The target was a stress responsive A/B barrel domain-containing protein: MITHIVLFRLKDRSPENIERTAEVLRSMEGKIDELLSLEIGVDVLRSGRSYDIALTAKFDSLEALGAYQVHPVHQEIVRYMSEAGEASVSVDYETN

The starting binder was a nanobody, numbered here sequentially rather than by an antibody scheme: QVQLQESGGGLVQPGGSLRLSCAASGFTFSGAVMYWVRQAPGEGREWVSVIDPSGGVTYYADSVKGRFTIARDNVKNTLYLLMDSLKSDDTAVYYCAALAPDEGSLFDRLHWGQGTQVTVSS

Structure prediction before any mutation:
């Protein structure tokens, strides 16, 4: 089991744009067979080190993550986030 | 800084073949999703093929499936597009693209090459 976590900081950090961006990320739900689960969270603490949106996704394997990365639904998200995002950090870890 | 340089385009007859290359530098190539994108005159961009960082997983647009093959060499930092059974509808500028950070950035974004022209005509 692979857990894929990404934290995004947006160029436009208004609450309206953060919510709109979170909905774009959520739009992948149910459209990618290899994407076993998807959680999109909007940060509520708003501290100096806070990012804006967290994505948590789960896959059966690194091969399944690869299938997600090339999937046409995900390609639309990549195009959107290439314009909307300013910073991101990620971690990918394995669990049983 | 991210650099992508396509090569291998040219004029071919219908039914012919071409091999495009994209030399990459300025980022960790083996960690990046790579793309071939084409744009015909007066049309929007078409996302032709995608390959995952390992090279083990690929995607093809329906318009090219079975005729085009995407490949990567993570030792030489080079992306390839093998195009067979070319048709006049394949005439376009072909761009290499990479999902990678800017120099000094932690944000992955799309970076584009300058493109290489492919012309299929009798």
């Amino acid at each position: 089991m692979i857990t894929h976590i990404v934290l995004f900081r947006l160029k436009d950090r208004s609450p309206e744009n953060i919510e709109r961006t979170a909905e774009v990320l959520r739009s992948m739900e149910g459209k990618i067979d290899e994407l076993l689960s998807l959680e999109i969270g909007v940060d509520v603490l708003r501290s100096g080190r806070s990012y804006d949106i967290a994505l948590t996704a789960k896959f059966d394997s690194l091969e399944a993550l690869g299938a997600y990365q090339v999937h046409p639904v995900h390609q639309e998200i990549v195009r959107y986030m290439s314009e909307a995002g300013e910073a991101s950090v990620s971690v990918d870890y394995e669990t049983n | 800084q991210v650099q992508l340089q396509e090569s291998g385009g040219g004029l071919v007859q219908p039914g012919g073949s071409l091999r495009l290359s994209c030399a990459a530098s300025g980022f960790t190539f083996s960690g990046a999703v790579m793309y071939w994108v084409r744009q015909a005159p007066g049309e929007g961009r078409e996302w032709v093929s995608v390959i995952d960082p390992s090279g083990g997983v690929t995607y093809y647009a329906d318009s090219v499936k079975g005729r085009f093959t995407i490949a990567r060499d993570n030792v030489k930092n080079t992306l390839y597009l093998l195009m067979d059974s070319l048709k006049s509808d394949d005439t376009a500028v072909y761009y290499c693209a990479a999902l990678a950070p800017d120099e000094g950035s932690l944000f992955d974004r799309l970076h584009w090459g300058q493109g290489t022209q492919v012309t299929v005509s009798s």

The target site comprised a helical surface, including G66, A67, Q69, V70, P72, Q75, V78, R79 and S82, followed by loop residue G85 and a strand carrying E86, A87 and S88. The binder's CDR2 covered the region around target V70, and its framework residue W47 lay against target R79. CDR3 reached from target V78 to the strand.

All structures and binding changes here were computed by a structure prediction model, and none was measured. Each variant was made from, and compared with, the best design up to that point, called the parent sequence.

Seemingly, the variant combining T58V, R109Y and L110N had lower predicted affinity than the parent sequence. In CDR3, R109 had rested on target S82, while L110 had covered target V78, R79 and S82. T58, in CDR2, had only grazed target V70. The variant could not be placed reliably. Trading a well-packed leucine for polar asparagine was a plausible cause, but the three effects could not be separated.

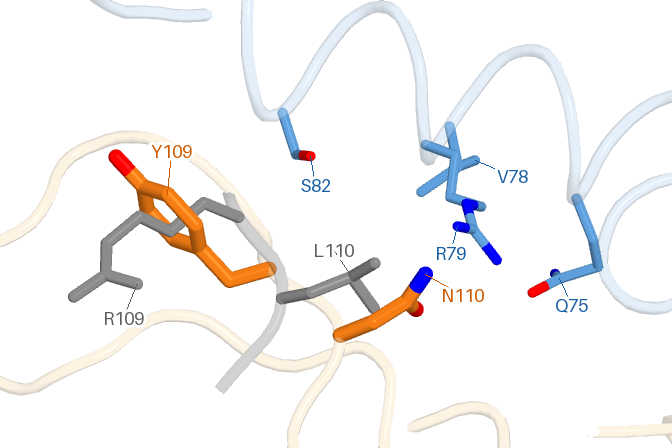
L110N and R109Y near target Q75, V78, R79 and S82, with old side chains gray, new ones orange and target residues blue. Here and below, any dashes link polar atoms that lie close in one sampled model; a bond that most other predictions lack is treated as absent in the text.

Applied together, D52T, Y59L and L110I were predicted to be detrimental to binding. In CDR2, D52 had sat against target G66, and Y59 against target V70 and P72. No dependable arrangement emerged for the variant. Losing the aromatic ring, or introducing branches next to the backbone at 52 and 110, may have spoiled the fit.

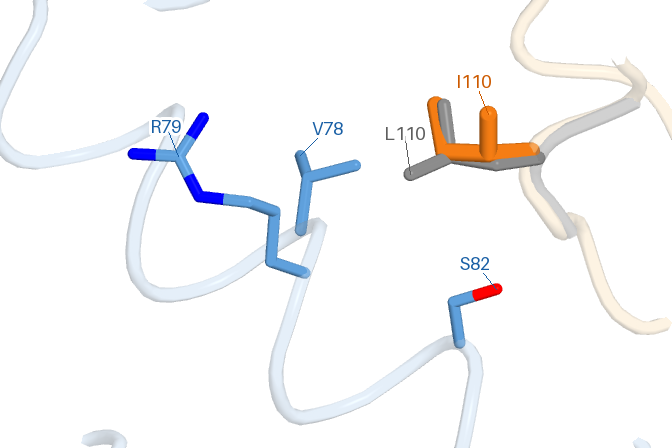
L110I, overlaid on the parent's pose, beside target V78, R79 and S82.

The variant with I51L, F107V and L110M was predicted to bind less avidly than the parent sequence. I51 in CDR2 had only brushed target V70, but F107 in CDR3 had spanned target S82 and G85 through S88. The new binding mode was uncertain. Valine may have been too short for that patch, although this variant, like the preceding two, also gave up L110.

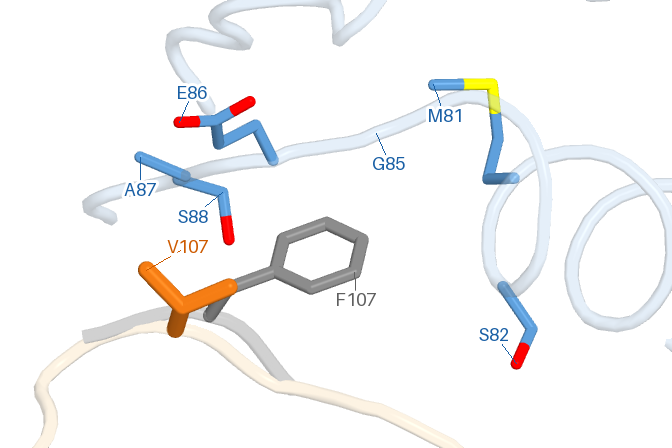
F107V, overlaid on the parent's pose, with target M81, S82 and G85 through S88.

According to the structural model, V57S in CDR2 increased binding. Valine had leaned on target G66 and A67. Serine lay against G66 and V70 and formed a hydrogen bond to the backbone of A67. Small residues such as glycine and alanine leave a helix's backbone accessible, which probably suited a compact hydroxyl group. V57S entered the parent sequence.

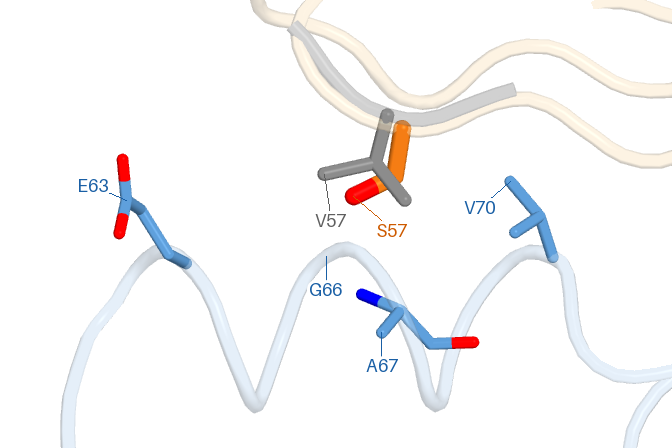
V57S with target E63, G66, A67 and V70.

Within the binder, D52N decreased the computed affinity. Aspartate had fitted against target G66, whereas asparagine only skimmed target G66, Q69 and V70. The two side chains are similar in size, but the neutral amide apparently sat more loosely in this sequence. D52 stayed.

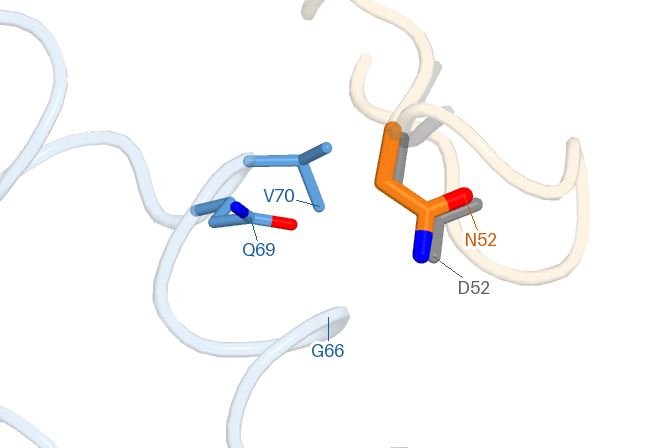
D52N with target G66, Q69 and V70.

Following S105G in CDR3, the modelled complex showed impaired binding. Neither residue made a lasting contact with the target, yet the binder adopted a different pose. Glycine allows more backbone conformations, so the effect may have been transmitted through the loop.

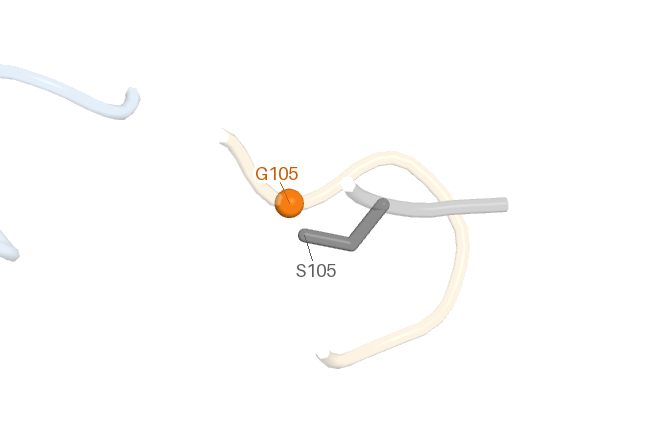
S105G, with the parent binder superposed on the variant's pose.

The variant combining D52N, T58V and F107I seemed, in the prediction, to have higher affinity than the parent sequence. N52 now lay against target G66 and Q69 and hydrogen-bonded to Q69, a natural pairing of two amides. V58 grazed target V70 as threonine had, and I107 covered target G85, E86 and A87 as phenylalanine had. Elsewhere, binder L106 gained contact with target A87, while binder V33 lost contact with target Q69.

All three replacements were carried forward, and none could be credited alone. Since D52N by itself had been unfavorable, its companions either outweighed it or changed how it fitted.

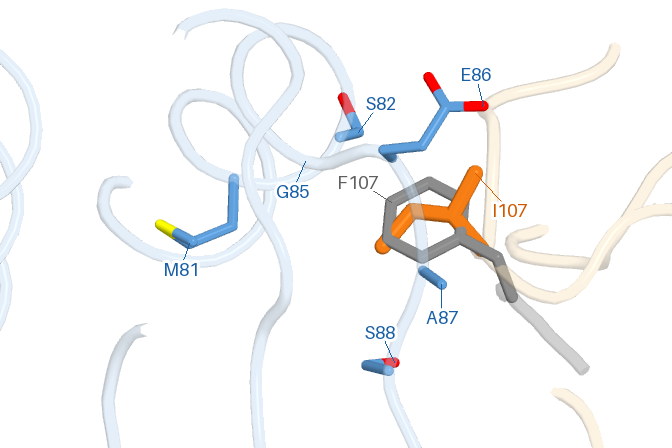
F107I with target M81, S82 and G85 through S88.

V50I in CDR2 was predicted to be severely detrimental to binding. Valine had nestled against target V70, and with isoleucine the model could not settle on a complex. The replacement kept the hydrophobic character and added just one methylene group, suggesting that this position had little spare room.

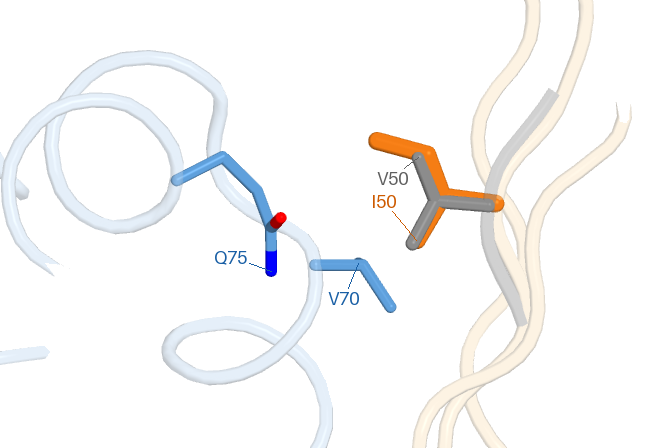
V50I, overlaid on the parent's pose, beside target V70 and Q75.

The P53I variant was expected to bind far less avidly than the parent sequence. This CDR2 proline had made only glancing contact with target Q69, and isoleucine made no steady contact. However, neighboring N52 lost its packing against Q69, and binder L106 came away from target A87, although binder V33 returned to Q69. Proline's constrained backbone may have held the loop in a shape that presented N52 to the target.

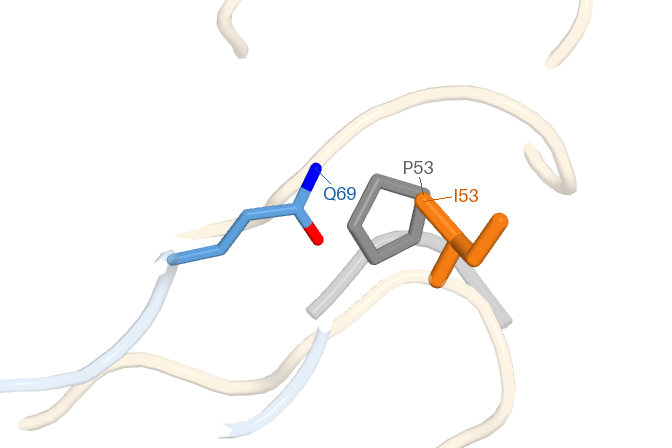
P53I beside target Q69.

According to the model, P101L in CDR3 increased binding, and it joined the parent sequence. Neither proline nor leucine touched the target consistently, so the contacts did not explain the gain.

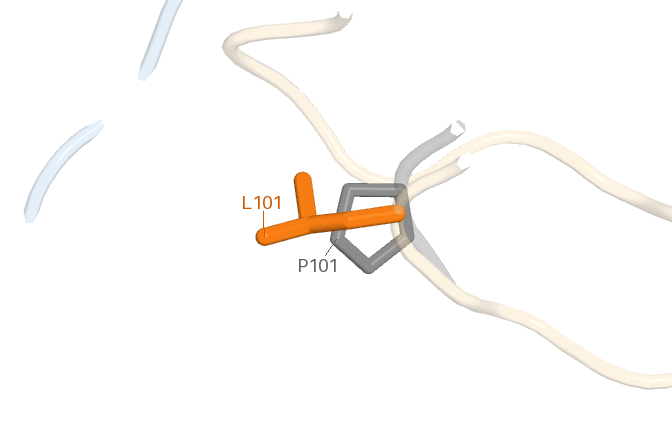
P101L in the binder.

The D108P replacement, also in CDR3, increased the binder's expected affinity. Aspartate had lightly touched target S82, and proline lightly touched both S82 and S88. Such faint contacts seemed an insufficient explanation. Proline may have steadied the loop between I107 and R109, or removing the negative charge may have helped. D108P was kept.

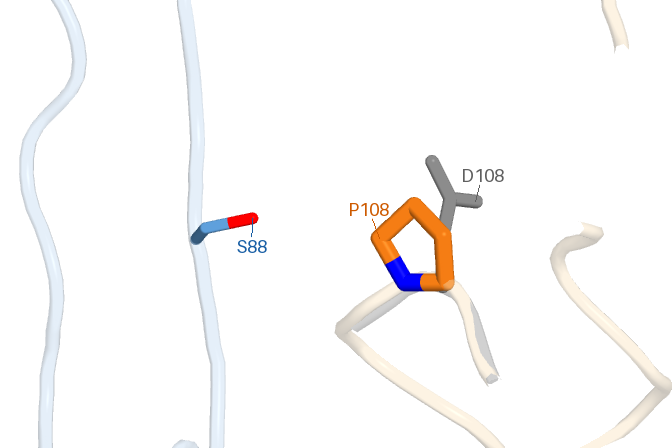
D108P beside target S88.

Following S105G in this updated parent sequence, the complex showed essentially unchanged predicted binding, and serine was retained. Again, neither residue had a persistent target contact. A replacement that had been unfavorable was now tolerated, perhaps because the intervening changes had made CDR3 less dependent on serine for its shape.

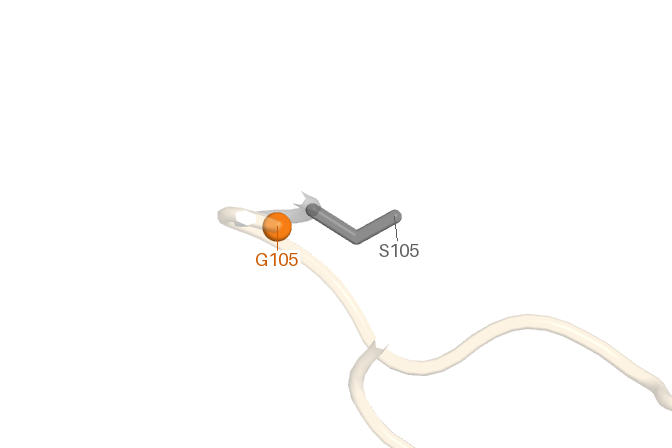
S105G in the binder.

Seemingly, the V58T reversion had about the same computed affinity as the parent sequence. These similarly shaped residues both just brushed target V70. V58 stayed, although it appeared to contribute little in this background.

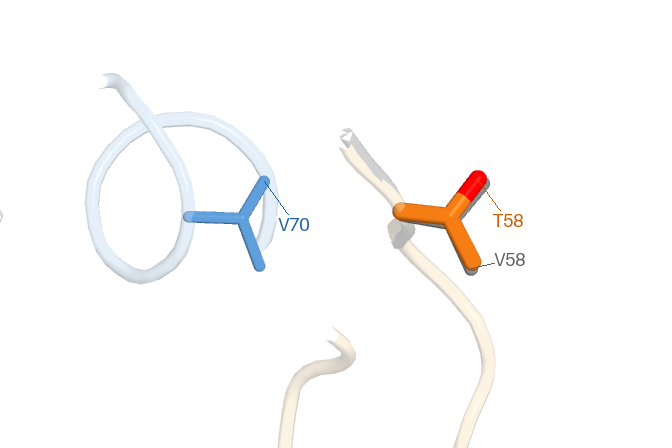
V58T beside target V70.

Applied together, Y59F, I107Q and R109N were predicted to be strongly detrimental to binding. F59 preserved tyrosine's contacts with target V70 and P72. Q107 still lay on target G85, E86 and A87 and added hydrogen bonds to the backbone of M81, E86 and A87, but lacked isoleucine's packing against S88. R109 had hydrogen-bonded to the backbone of target S82 and G85, despite lying near the like-charged target K11, whereas the shorter N109 scarcely reached S82. Binder L110 also lost contact with target R79.

The added hydrogen bonds and relief of charge repulsion apparently did not repay these losses, though this variant alone could not apportion the blame.

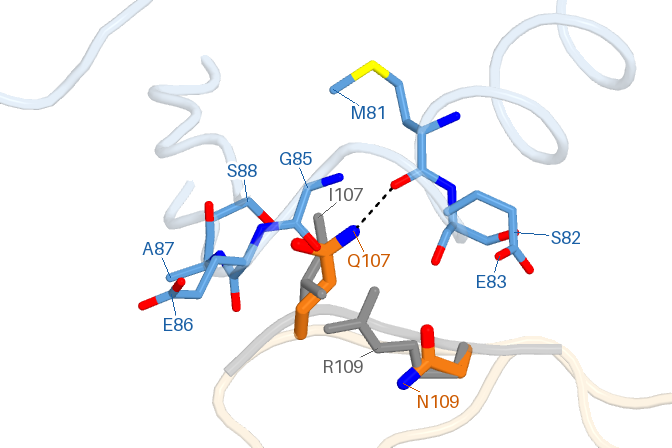
I107Q and R109N with target M81, S82, E83 and G85 through S88.

The G56R variant was expected to bind about as well as the parent sequence. This CDR2 glycine had no stable target contact, and arginine only just reached target E63. Opposite charges attract, but a marginal encounter in water often yields little, which may have been the case here. G56 remained.

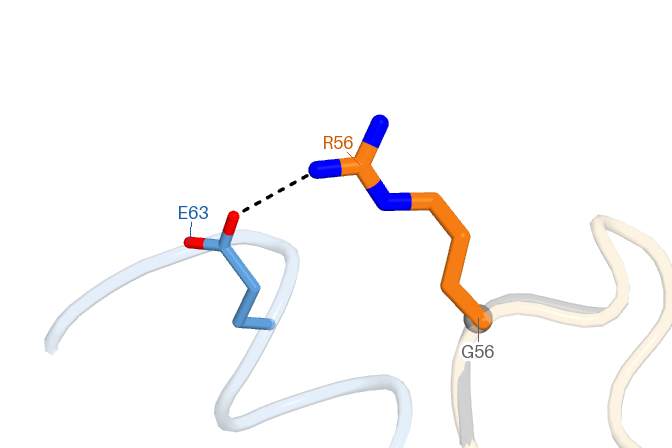
G56R beside target E63.

According to the structural model, D102E in CDR3 left binding practically unaffected, and it was not adopted. The side chain grew longer and kept its charge, but neither version engaged the target steadily.

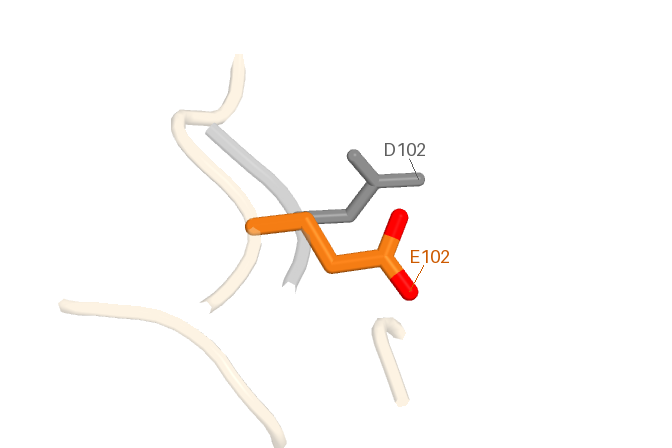
D102E in the binder.

Within CDR1, Y35L decreased the predicted affinity. Tyrosine had both rested against target Q75 and hydrogen-bonded to it, while leucine hardly touched it. Leucine is shorter and has no hydroxyl, which probably accounted for the loss.

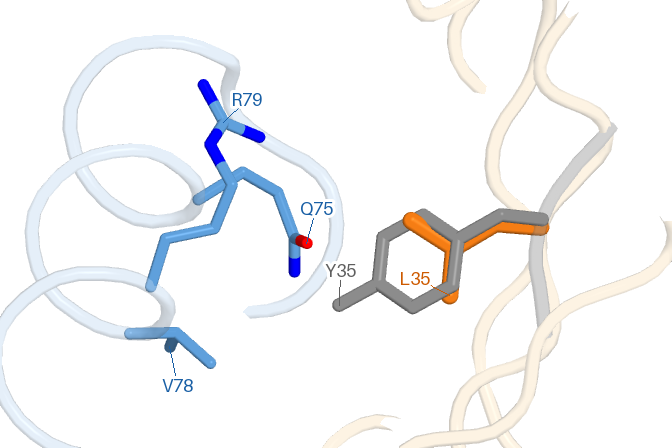
Y35L with target Q75, V78 and R79.

Following I107Q alone, the modelled complex showed greatly impaired binding. Isoleucine had covered target G85 through S88, and with glutamine no trustworthy placement was found. This patch thus appeared to prefer a hydrophobic partner, perhaps because burying an amide requires stripping away its water. I107Q could therefore have been enough to explain the earlier result with Y59F and R109N, although that did not show those two to be harmless.

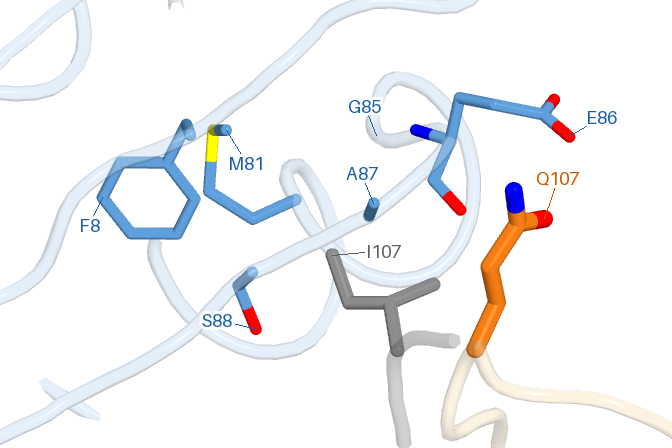
I107Q, overlaid on the parent's pose, with target F8, M81 and G85 through S88.

The best design overall carried D52N, V57S, T58V, P101L, F107I and D108P. Its interface was modelled with confidence, and it was predicted to bind far better than the starting nanobody.

Its sequence was: QVQLQESGGGLVQPGGSLRLSCAASGFTFSGAVMYWVRQAPGEGREWVSVINPSGGSVYYADSVKGRFTIARDNVKNTLYLLMDSLKSDDTAVYYCAALALDEGSLIPRLHWGQGTQVTVSS

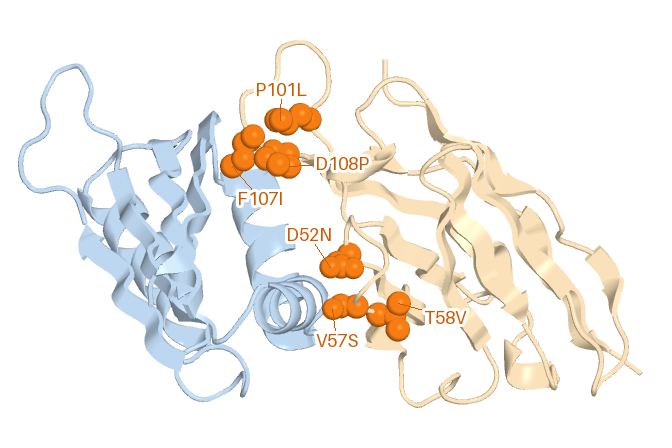
The whole final complex, with the target pale blue, the binder pale orange and side chains that differ from the start as orange spheres.

On the target's helical surface, the predictions favored close packing combined with well-placed hydrogen bonds. A small polar residue at binder position 57 reached the backbone of target A67, Y35 bonded to target Q75, and N52 bonded to target Q69, though it was favored only alongside other replacements. Binder V50 and an aromatic ring at 59 met target V70, L99 met target V78, and W47 and L110 lay against target R79.

Along the target's loop and strand, the predictions favored a sizeable hydrophobic residue at binder position 107. Beside it, L106 made a backbone hydrogen bond with target S88, and the long R109 reached the backbone of target S82 and G85. Binder P53, L101 and P108 were also preferred despite little or no direct contact, possibly because they shaped the binder's loops.

The changes most clearly disfavored were extra bulk at 50, isoleucine in place of P53 and polar glutamine at 107, followed by leucine in place of Y35. Every variant that replaced L110 was also predicted to bind worse, although none tested that position alone.